# A nanobody on the helical face of a hemerythrin-like protein

The nanobody covers a helical stretch of a hemerythrin-like domain-containing protein from Rhodospirillales. Nonpolar side chains run down the middle of this surface, with charged ones along its edges. All structures and outcomes here are computed predictions, not measurements.

Target: MPITWREQMSVGIEEVDNDHRRLIDIINDFENSAQRGGGQVPDENMRSTLRRLQQYARDHFAREEKMQGKAQYAGMAENRIQHVLLLDSLNDFIVRFGEGKLGPGKVATDKMTEFLRRWLVDHILKVDLKMKGQIKLSG

Starting nanobody: EVQLVESGGGLVQPGGSLRLSCAASGGTSSIKAMGWFRQAPGKEREFVAAITLRYGVTAYADSVKGRFTISADNSKNTAYLQMNSLKPEDTAVYYCAKHTDGDTFDWGQGTLVTVSS

This is the structural model for those sequences.
Amino acid sequence: MPITWREQMSVGIEEVDNDHRRLIDIINDFENSAQRGGGQVPDENMRSTLRRLQQYARDHFAREEKMQGKAQYAGMAENRIQHVLLLDSLNDFIVRFGEGKLGPGKVATDKMTEFLRRWLVDHILKVDLKMKGQIKLSG
Amino acid sequence: EVQLVESGGGLVQPGGSLRLSCAASGGTSSIKAMGWFRQAPGKEREFVAAITLRYGVTAYADSVKGRFTISADNSKNTAYLQMNSLKPEDTAVYYCAKHTDGDTFDWGQGTLVTVSS
Repeated sequence: MPITWREQMSVGIEEVDNDHRRLIDIINDFENSAQRGGGQVPDENMRSTLRRLQQYARDHFAREEKMQGKAQYAGMAENRIQHVLLLDSLNDFIVRFGEGKLGPGKVATDKMTEFLRRWLVDHILKVDLKMKGQIKLSG
Repeated sequence: EVQLVESGGGLVQPGGSLRLSCAASGGTSSIKAMGWFRQAPGKEREFVAAITLRYGVTAYADSVKGRFTISADNSKNTAYLQMNSLKPEDTAVYYCAKHTDGDTFDWGQGTLVTVSS
């Protein structure tokens, strides 16, 4: 089932919300590829998705952190640490994938789907939503 | 109880270097990440750098990239901040912070860095 954008995911800042929509698109695109491939995604496409996610996450965290600094968001210190932990978990998954520790094709694809969805939930729902109503930058 | 102790602050001329240490002692929770923040007089506390202890993933504020390096020694539960090419705007109290397996977030007491002619 694709992830659908919902209003309760909004943090009240359009640029951040657009980044979150793009992240959802990356995850939905991967799951679509898995469905078209009978539950399996080729290793090259797995690597490509992880590279896209890694670069996107770095760019998105930088934009969000800049806006939090401008807004003097009180949760900024903990948020910065949690962003580094989210990048570390992504690195952990990339390492396990590269070492062949995810299992055969369909099993590895299922583990990546689970990882991507959990990473999104931990990022948006557990970290970024805490700033909703706390930011004064948006007009 | 886990305590964070910063050290290494002091007075240094512009262009100089300092190395800050943050040692965690006591406690039973494993530390997942450590970071450095700073607060200049009359300003908000701002992020400087962070490192994860598992894979060494780092992040830096734009204002310190290329000049500051964060590192960690897991065997000593210690994070280090090497500060090179120091500028007067780096003058601040530098605070260490940690994040643990139990999702606790704690601060140290701070160490003063003054960059002045």

Numbering is sequential along each chain and follows no antibody scheme. The target's site runs from Ala77 to Val95. Nanobody CDR3 and framework residues lie over the end around Ala77 and Ile81, CDR1 meets Leu85, and CDR2 reaches Asp88 and Asp92. Every edit is to the nanobody, and each design is compared with the reference, the best design so far.

## CDR1 and CDR2 along the helix

G35R puts a long, charged side chain on a CDR1 glycine that only grazes target Ile81. The design underperforms the starting nanobody in silico. Arg35 forms a salt bridge with target Glu78, but the pose shifts: framework Phe37 leaves target Ala77 and Ile81, and CDR1 Lys32 leaves Leu85. New contacts made by CDR2 apparently do not repay the lost packing.

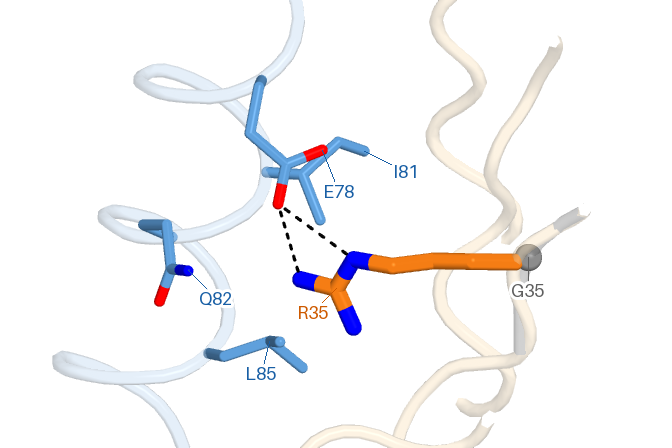
G35R near target Glu78, Ile81, Gln82 and Leu85, with the old binder laid onto the new pose, the old side chain gray, the new one orange and target residues blue. These views use one predicted model apiece and draw its polar contacts as dashes; a bond that most other predictions lack is treated as absent in the text.

K32Y/R54Y replaces Lys32, which rests on target Leu85, and CDR2 Arg54, which forms a salt bridge with target Asp92. Predicted affinity is far lower, and the nanobody has no reliable placement. Two flexible cations become bulky rings beside an acidic patch, and either change could be responsible.

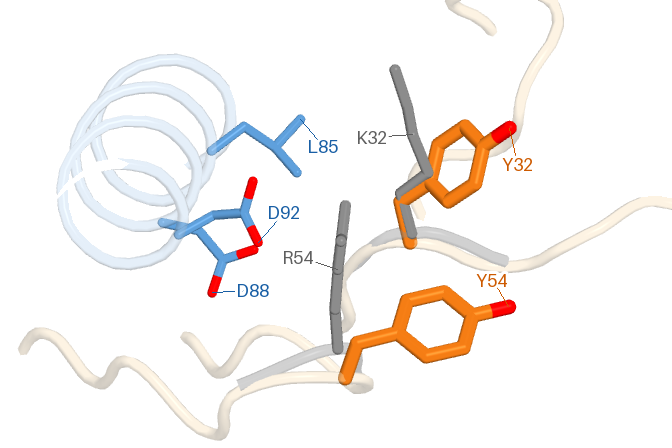
K32Y/R54Y with target Leu85, Asp88 and Asp92.

K32P/A50G changes the same lysine along with CDR2 Ala50, which lightly brushes target Ile81 and Val84. This design scores far below the reference, and its docking is too uncertain to interpret. Proline restricts the backbone and glycine loosens it, so altered loop shape is one possible cause.

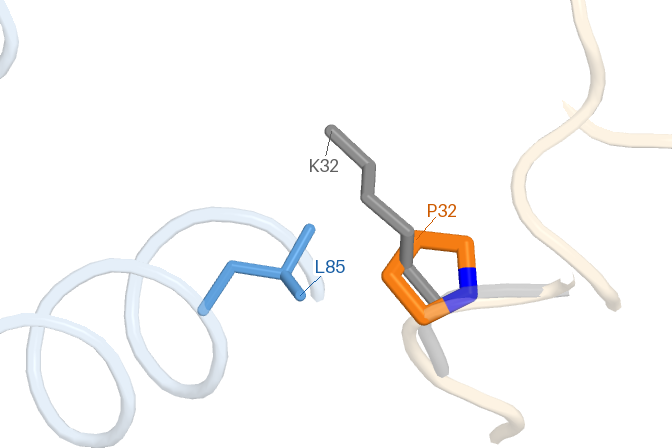
K32P beside target Leu85, with the variant laid onto the earlier design's pose.

T52D/Y55N alters two CDR2 residues. Thr52 lies against target Val84, Leu85 and Asp88 and hydrogen-bonds to Asp88, while Tyr55 packs against and hydrogen-bonds to both Asp88 and Asp92. The pair is predicted to diminish binding sharply, leaving no dependable model of the complex. Asp52 would bring a negative charge up to Asp88, a likely repulsion, though the tyrosine ring is lost at the same time.

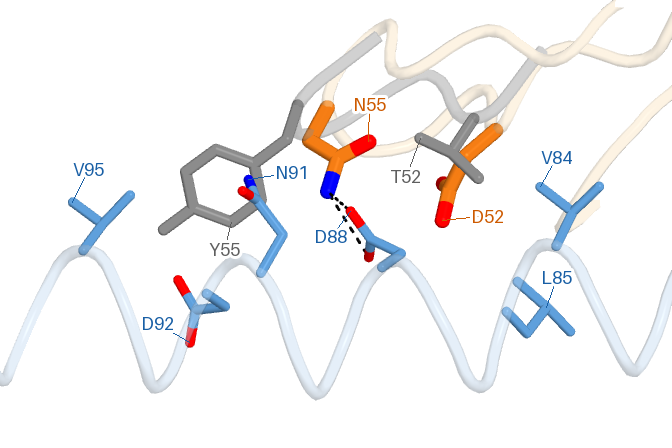
T52D/Y55N with target Val84, Leu85, Asp88, Asn91, Asp92 and Val95.

## The two ends of the site

V57L/F105L swaps CDR2 Val57, on target Val84 and Asp88, and CDR3 Phe105, on target Ala77, Glu78 and Ile81. The design scores about level with the reference, which stays. Leu57 contacts Leu87 and Asp88, and Leu105 covers the same residues as the phenylalanine did. CDR3 gains hydrogen bonds to Glu78 and a salt bridge from its Asp103 to target Lys130, while CDR2 loses its polar bonds to Asp92. Gains at one end may cancel losses at the other.

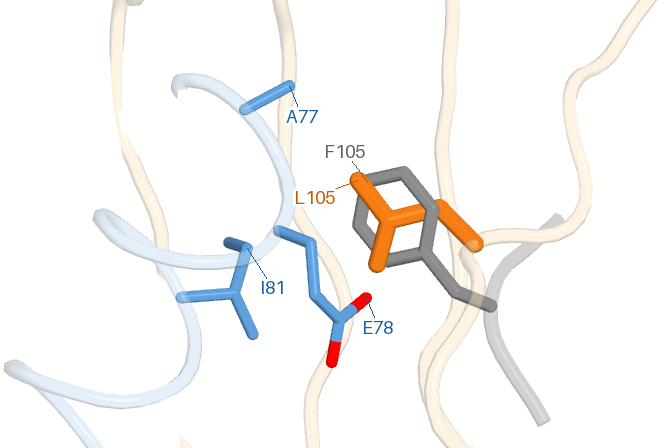
F105L with target Ala77, Glu78 and Ile81.

R54S/H99A shortens Arg54, the partner of target Asp92, and CDR3 His99, which sits on target Ile81 and Leu85. Predicted affinity is essentially unchanged, and neither edit is kept. Ser54 hydrogen-bonds to Asp88, Ala99 hardly reaches the helix, and nanobody Tyr55 extends to target Val95. Neither original side chain seems indispensable, at least when other contacts can adjust.

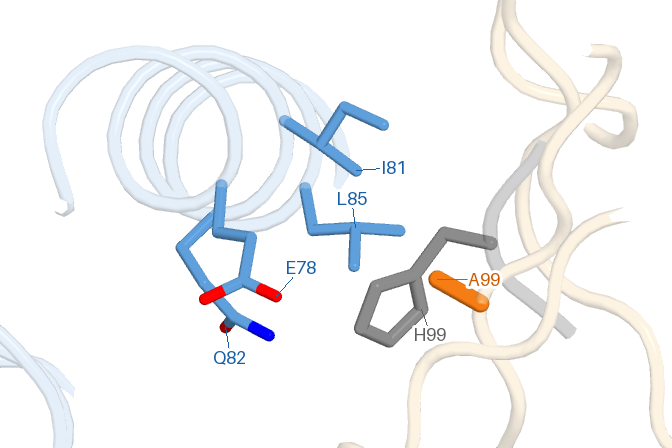
H99A with target Glu78, Ile81, Gln82 and Leu85.

R54P/V57N again removes the salt bridge to target Asp92, and puts an amide where Val57 meets target Val84 and Asp88. The nanobody is predicted to bind worse. Pro54 makes no lasting contact, and Asn57 hydrogen-bonds to Asp88 but gives up Val84. Nanobody Tyr55 also loses its packing on Asp88 and its bond to Asp92. Since serine was tolerated at 54, a distorted loop or the lost nonpolar contact is a likelier cause than charge alone.

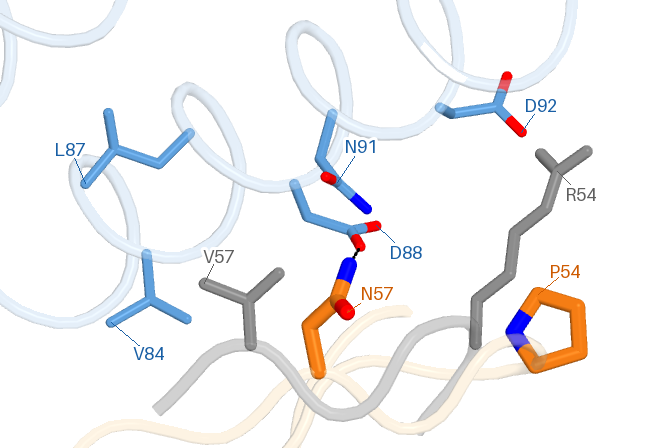
R54P/V57N with target Val84, Leu87, Asp88, Asn91 and Asp92.

T52R/H99I replaces Thr52, nestled among target Val84, Leu85 and Asp88, and His99, over Ile81 and Leu85. It scores below the reference. Arg52 forms a salt bridge with Asp88 but lacks the Val84 contact, and Ile99 lies on Ile81 and Gln82. Nanobody Arg54 and Tyr55 both lose their bonds to Asp92. The long arginine may displace its neighbours, although Ile99 could also contribute.

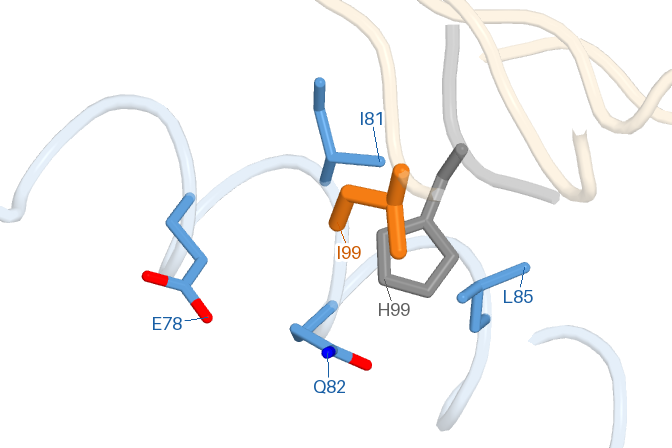
H99I with target Glu78, Ile81, Gln82 and Leu85.

## The CDR2 tip at Asp88 and Asp92

K32F/Y55V puts nonpolar residues in place of Lys32, on target Leu85, and Tyr55, across target Asp88 and Asp92. Predicted affinity is lower. Phe32 keeps the Leu85 contact, and Val55 touches Asp88 without the tyrosine's hydrogen bonds. Nanobody Arg54 gains a salt bridge to Asp88 and packs against Asp92. The contacts do not show which edit is costly.

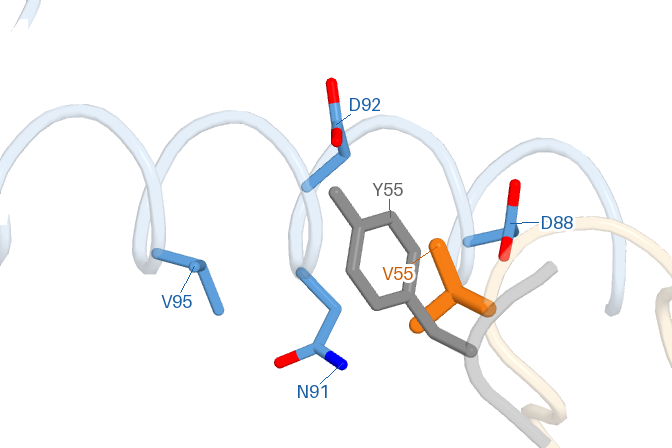
Y55V with target Asp88, Asn91, Asp92 and Val95.

Y55A, on its own, trims the tyrosine spanning those two target aspartates to a methyl group. It outperforms the starting nanobody in silico and becomes the reference. Ala55 scarcely meets Asp88, but nanobody Arg54 now forms salt bridges with both aspartates and hydrogen-bonds to the Asp88 backbone. Removing the ring may let the arginine settle onto the acidic pair. A similar shift accompanied Val55, so that design presumably paid a separate price for Phe32 or for the branched valine.

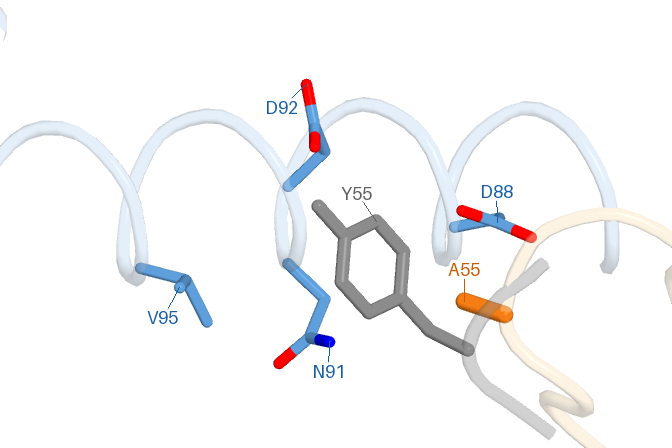
Y55A with target Asp88, Asn91, Asp92 and Val95.

R54Y/A59I replaces that arginine, now engaged with target Asp88 and Asp92, and enlarges CDR2 Ala59, which just skims target Val84. The design is predicted to bind far worse, with no well-defined binding mode. Tyrosine cannot replace the ion pairs, which may matter more with Tyr55 gone. Both designs with Tyr54 fare badly, but each carries a second edit.

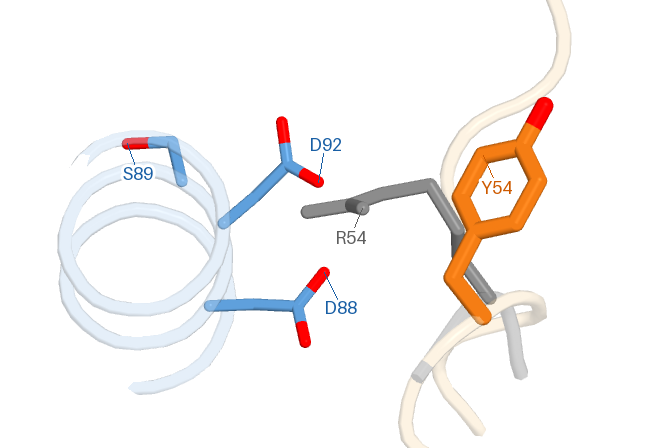
R54Y with target Asp88, Ser89 and Asp92.

## CDR3 and the middle of the helix

H99R/F105L changes two CDR3 residues. In the reference, His99 contacts target Glu78, Ile81, Gln82 and Leu85 and hydrogen-bonds to Gln82, while Phe105 covers Ala77, Glu78 and Ile81. Together the edits are predicted to boost binding, and they join Y55A in the reference. Arg99 keeps Ile81, Leu85 and the Gln82 bond, and Leu105 keeps the phenylalanine's partners. In CDR2, Arg54 and the Ala55 backbone gain contacts with target Asp88. Perhaps the whole nanobody seats better, since the local contacts explain little.

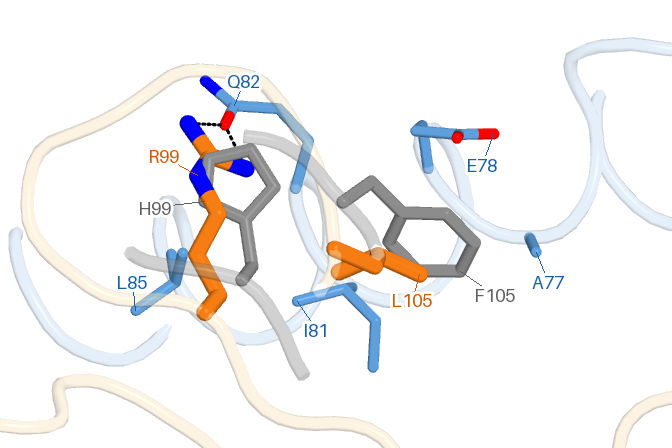
H99R/F105L with target Ala77, Glu78, Ile81, Gln82 and Leu85.

A50R/R54K puts arginine at Ala50, at the fringe of target Ile81 and Val84, and lysine at Arg54, which bridges target Asp88 and Asp92. The design underperforms by a wide margin in silico and has no trustworthy pose. Arg50 would push a charge against nonpolar side chains, and lysine offers fewer hydrogen-bond donors than arginine. Either could hurt.

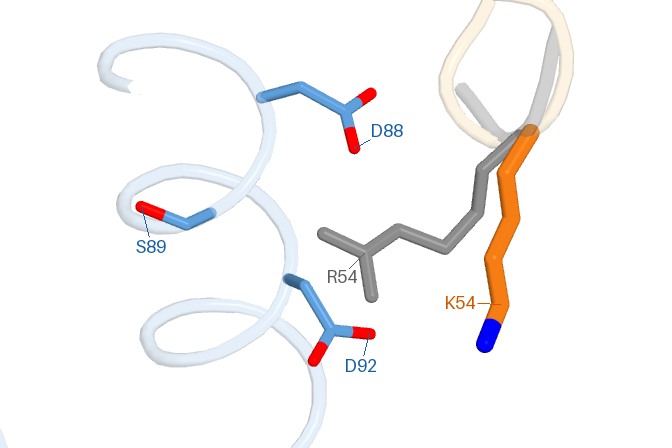
R54K near target Asp88, Ser89 and Asp92, with the variant laid onto the earlier design's pose.

R99H restores histidine where Arg99 lies on target Ile81 and Leu85 and hydrogen-bonds to Gln82. Predicted binding hardly changes, so the reference keeps arginine. His99 holds the same packing without the hydrogen bond, and nanobody Asp103 pairs with target Lys130. This suggests that Leu105 supplied most of the earlier CDR3 gain, though it brought no net benefit alongside Leu57 in the starting nanobody.

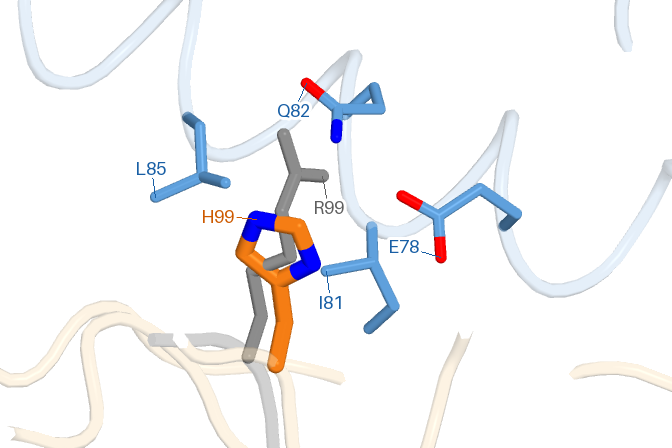
R99H with target Glu78, Ile81, Gln82 and Leu85.

A50F/A55Y enlarges Ala50, in marginal contact with target Ile81 and Val84, and returns tyrosine to position 55, where the alanine's backbone hydrogen-bonds to target Asp88. The design scores above the reference and replaces it. Phe50 packs against Ile81, while Tyr55 spreads over Asp88, Asn91, Asp92 and Val95 and hydrogen-bonds to Asp92. Nanobody Phe47, Val57 and Tyr60 gain contacts, while Ala33, Arg54 and Arg99 lose some. Because removing Tyr55 helped earlier, Phe50 may drive the gain, or the tyrosine may fit better in this background. The two are not tested separately.

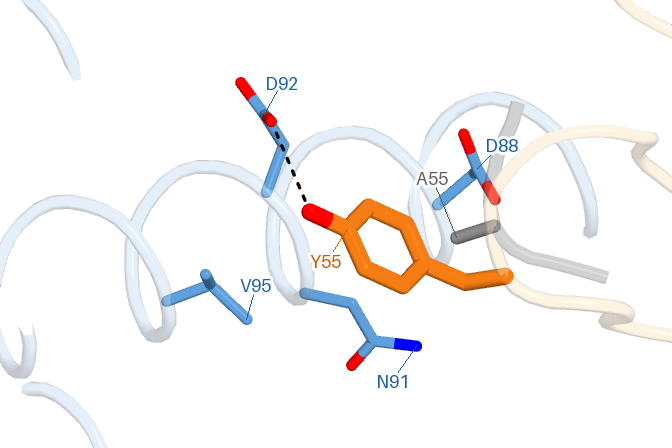
A55Y with target Asp88, Asn91, Asp92 and Val95.

A33W/V57K changes CDR1 Ala33, which only just reaches target Leu85, and Val57, which sits on target Val84, Leu87 and Asp88. Predicted affinity is much lower, and the placement becomes uncertain, so the reference stands. Tryptophan may be too large for its space, and lysine would set a charge on a largely nonpolar patch.

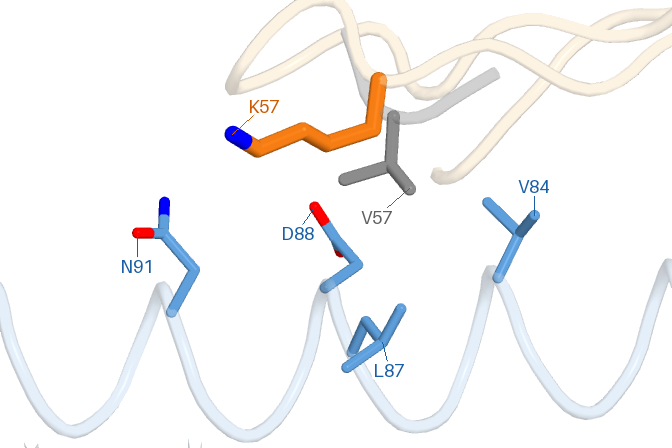
V57K with target Val84, Leu87, Asp88 and Asn91.

## What this surface asks of a binder

The best design carries A50F/H99R/F105L, with Tyr55 back as it began. It is predicted to bind far better than the starting nanobody, and its modelled interface is confident.

Final nanobody: EVQLVESGGGLVQPGGSLRLSCAASGGTSSIKAMGWFRQAPGKEREFVAFITLRYGVTAYADSVKGRFTISADNSKNTAYLQMNSLKPEDTAVYYCAKRTDGDTLDWGQGTLVTVSS

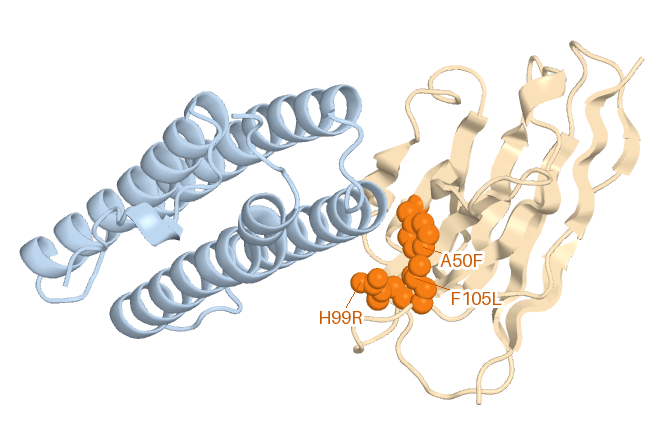
The final complex, with the target pale blue, the binder pale orange and side chains that differ from the start as orange spheres.

The predictions favor nonpolar cover for target Ile81, supplied by nanobody Phe37, Phe47, Phe50 and Leu105. Further along, they favor compact residues: Thr52 fits against target Val84 and Leu85 while hydrogen-bonding to Asp88, and Val57 covers Val84 and Leu87.

Target Asp88 and Asp92 suit hydrogen-bond donors and positive charge at the CDR2 tip. Nanobody Arg54 and Tyr55 provide these, although the preferred size at 55 appears to depend on the rest of the design. At the other end, the final model pairs nanobody Arg99 with target Glu78 and nanobody Asp62 with target Arg80, but histidine did about as well at 99 when tested.

The predictions disfavor arginine at nanobody position 35, where a new salt bridge comes with lost packing. With less certainty, because the edits came in pairs, they also disfavor charge at 50, 52 or 57, rings at 32, 33 or 54, and polar replacements for Val57. Overall, they favor keeping the nonpolar middle of the helix covered and the charged partners at its edges.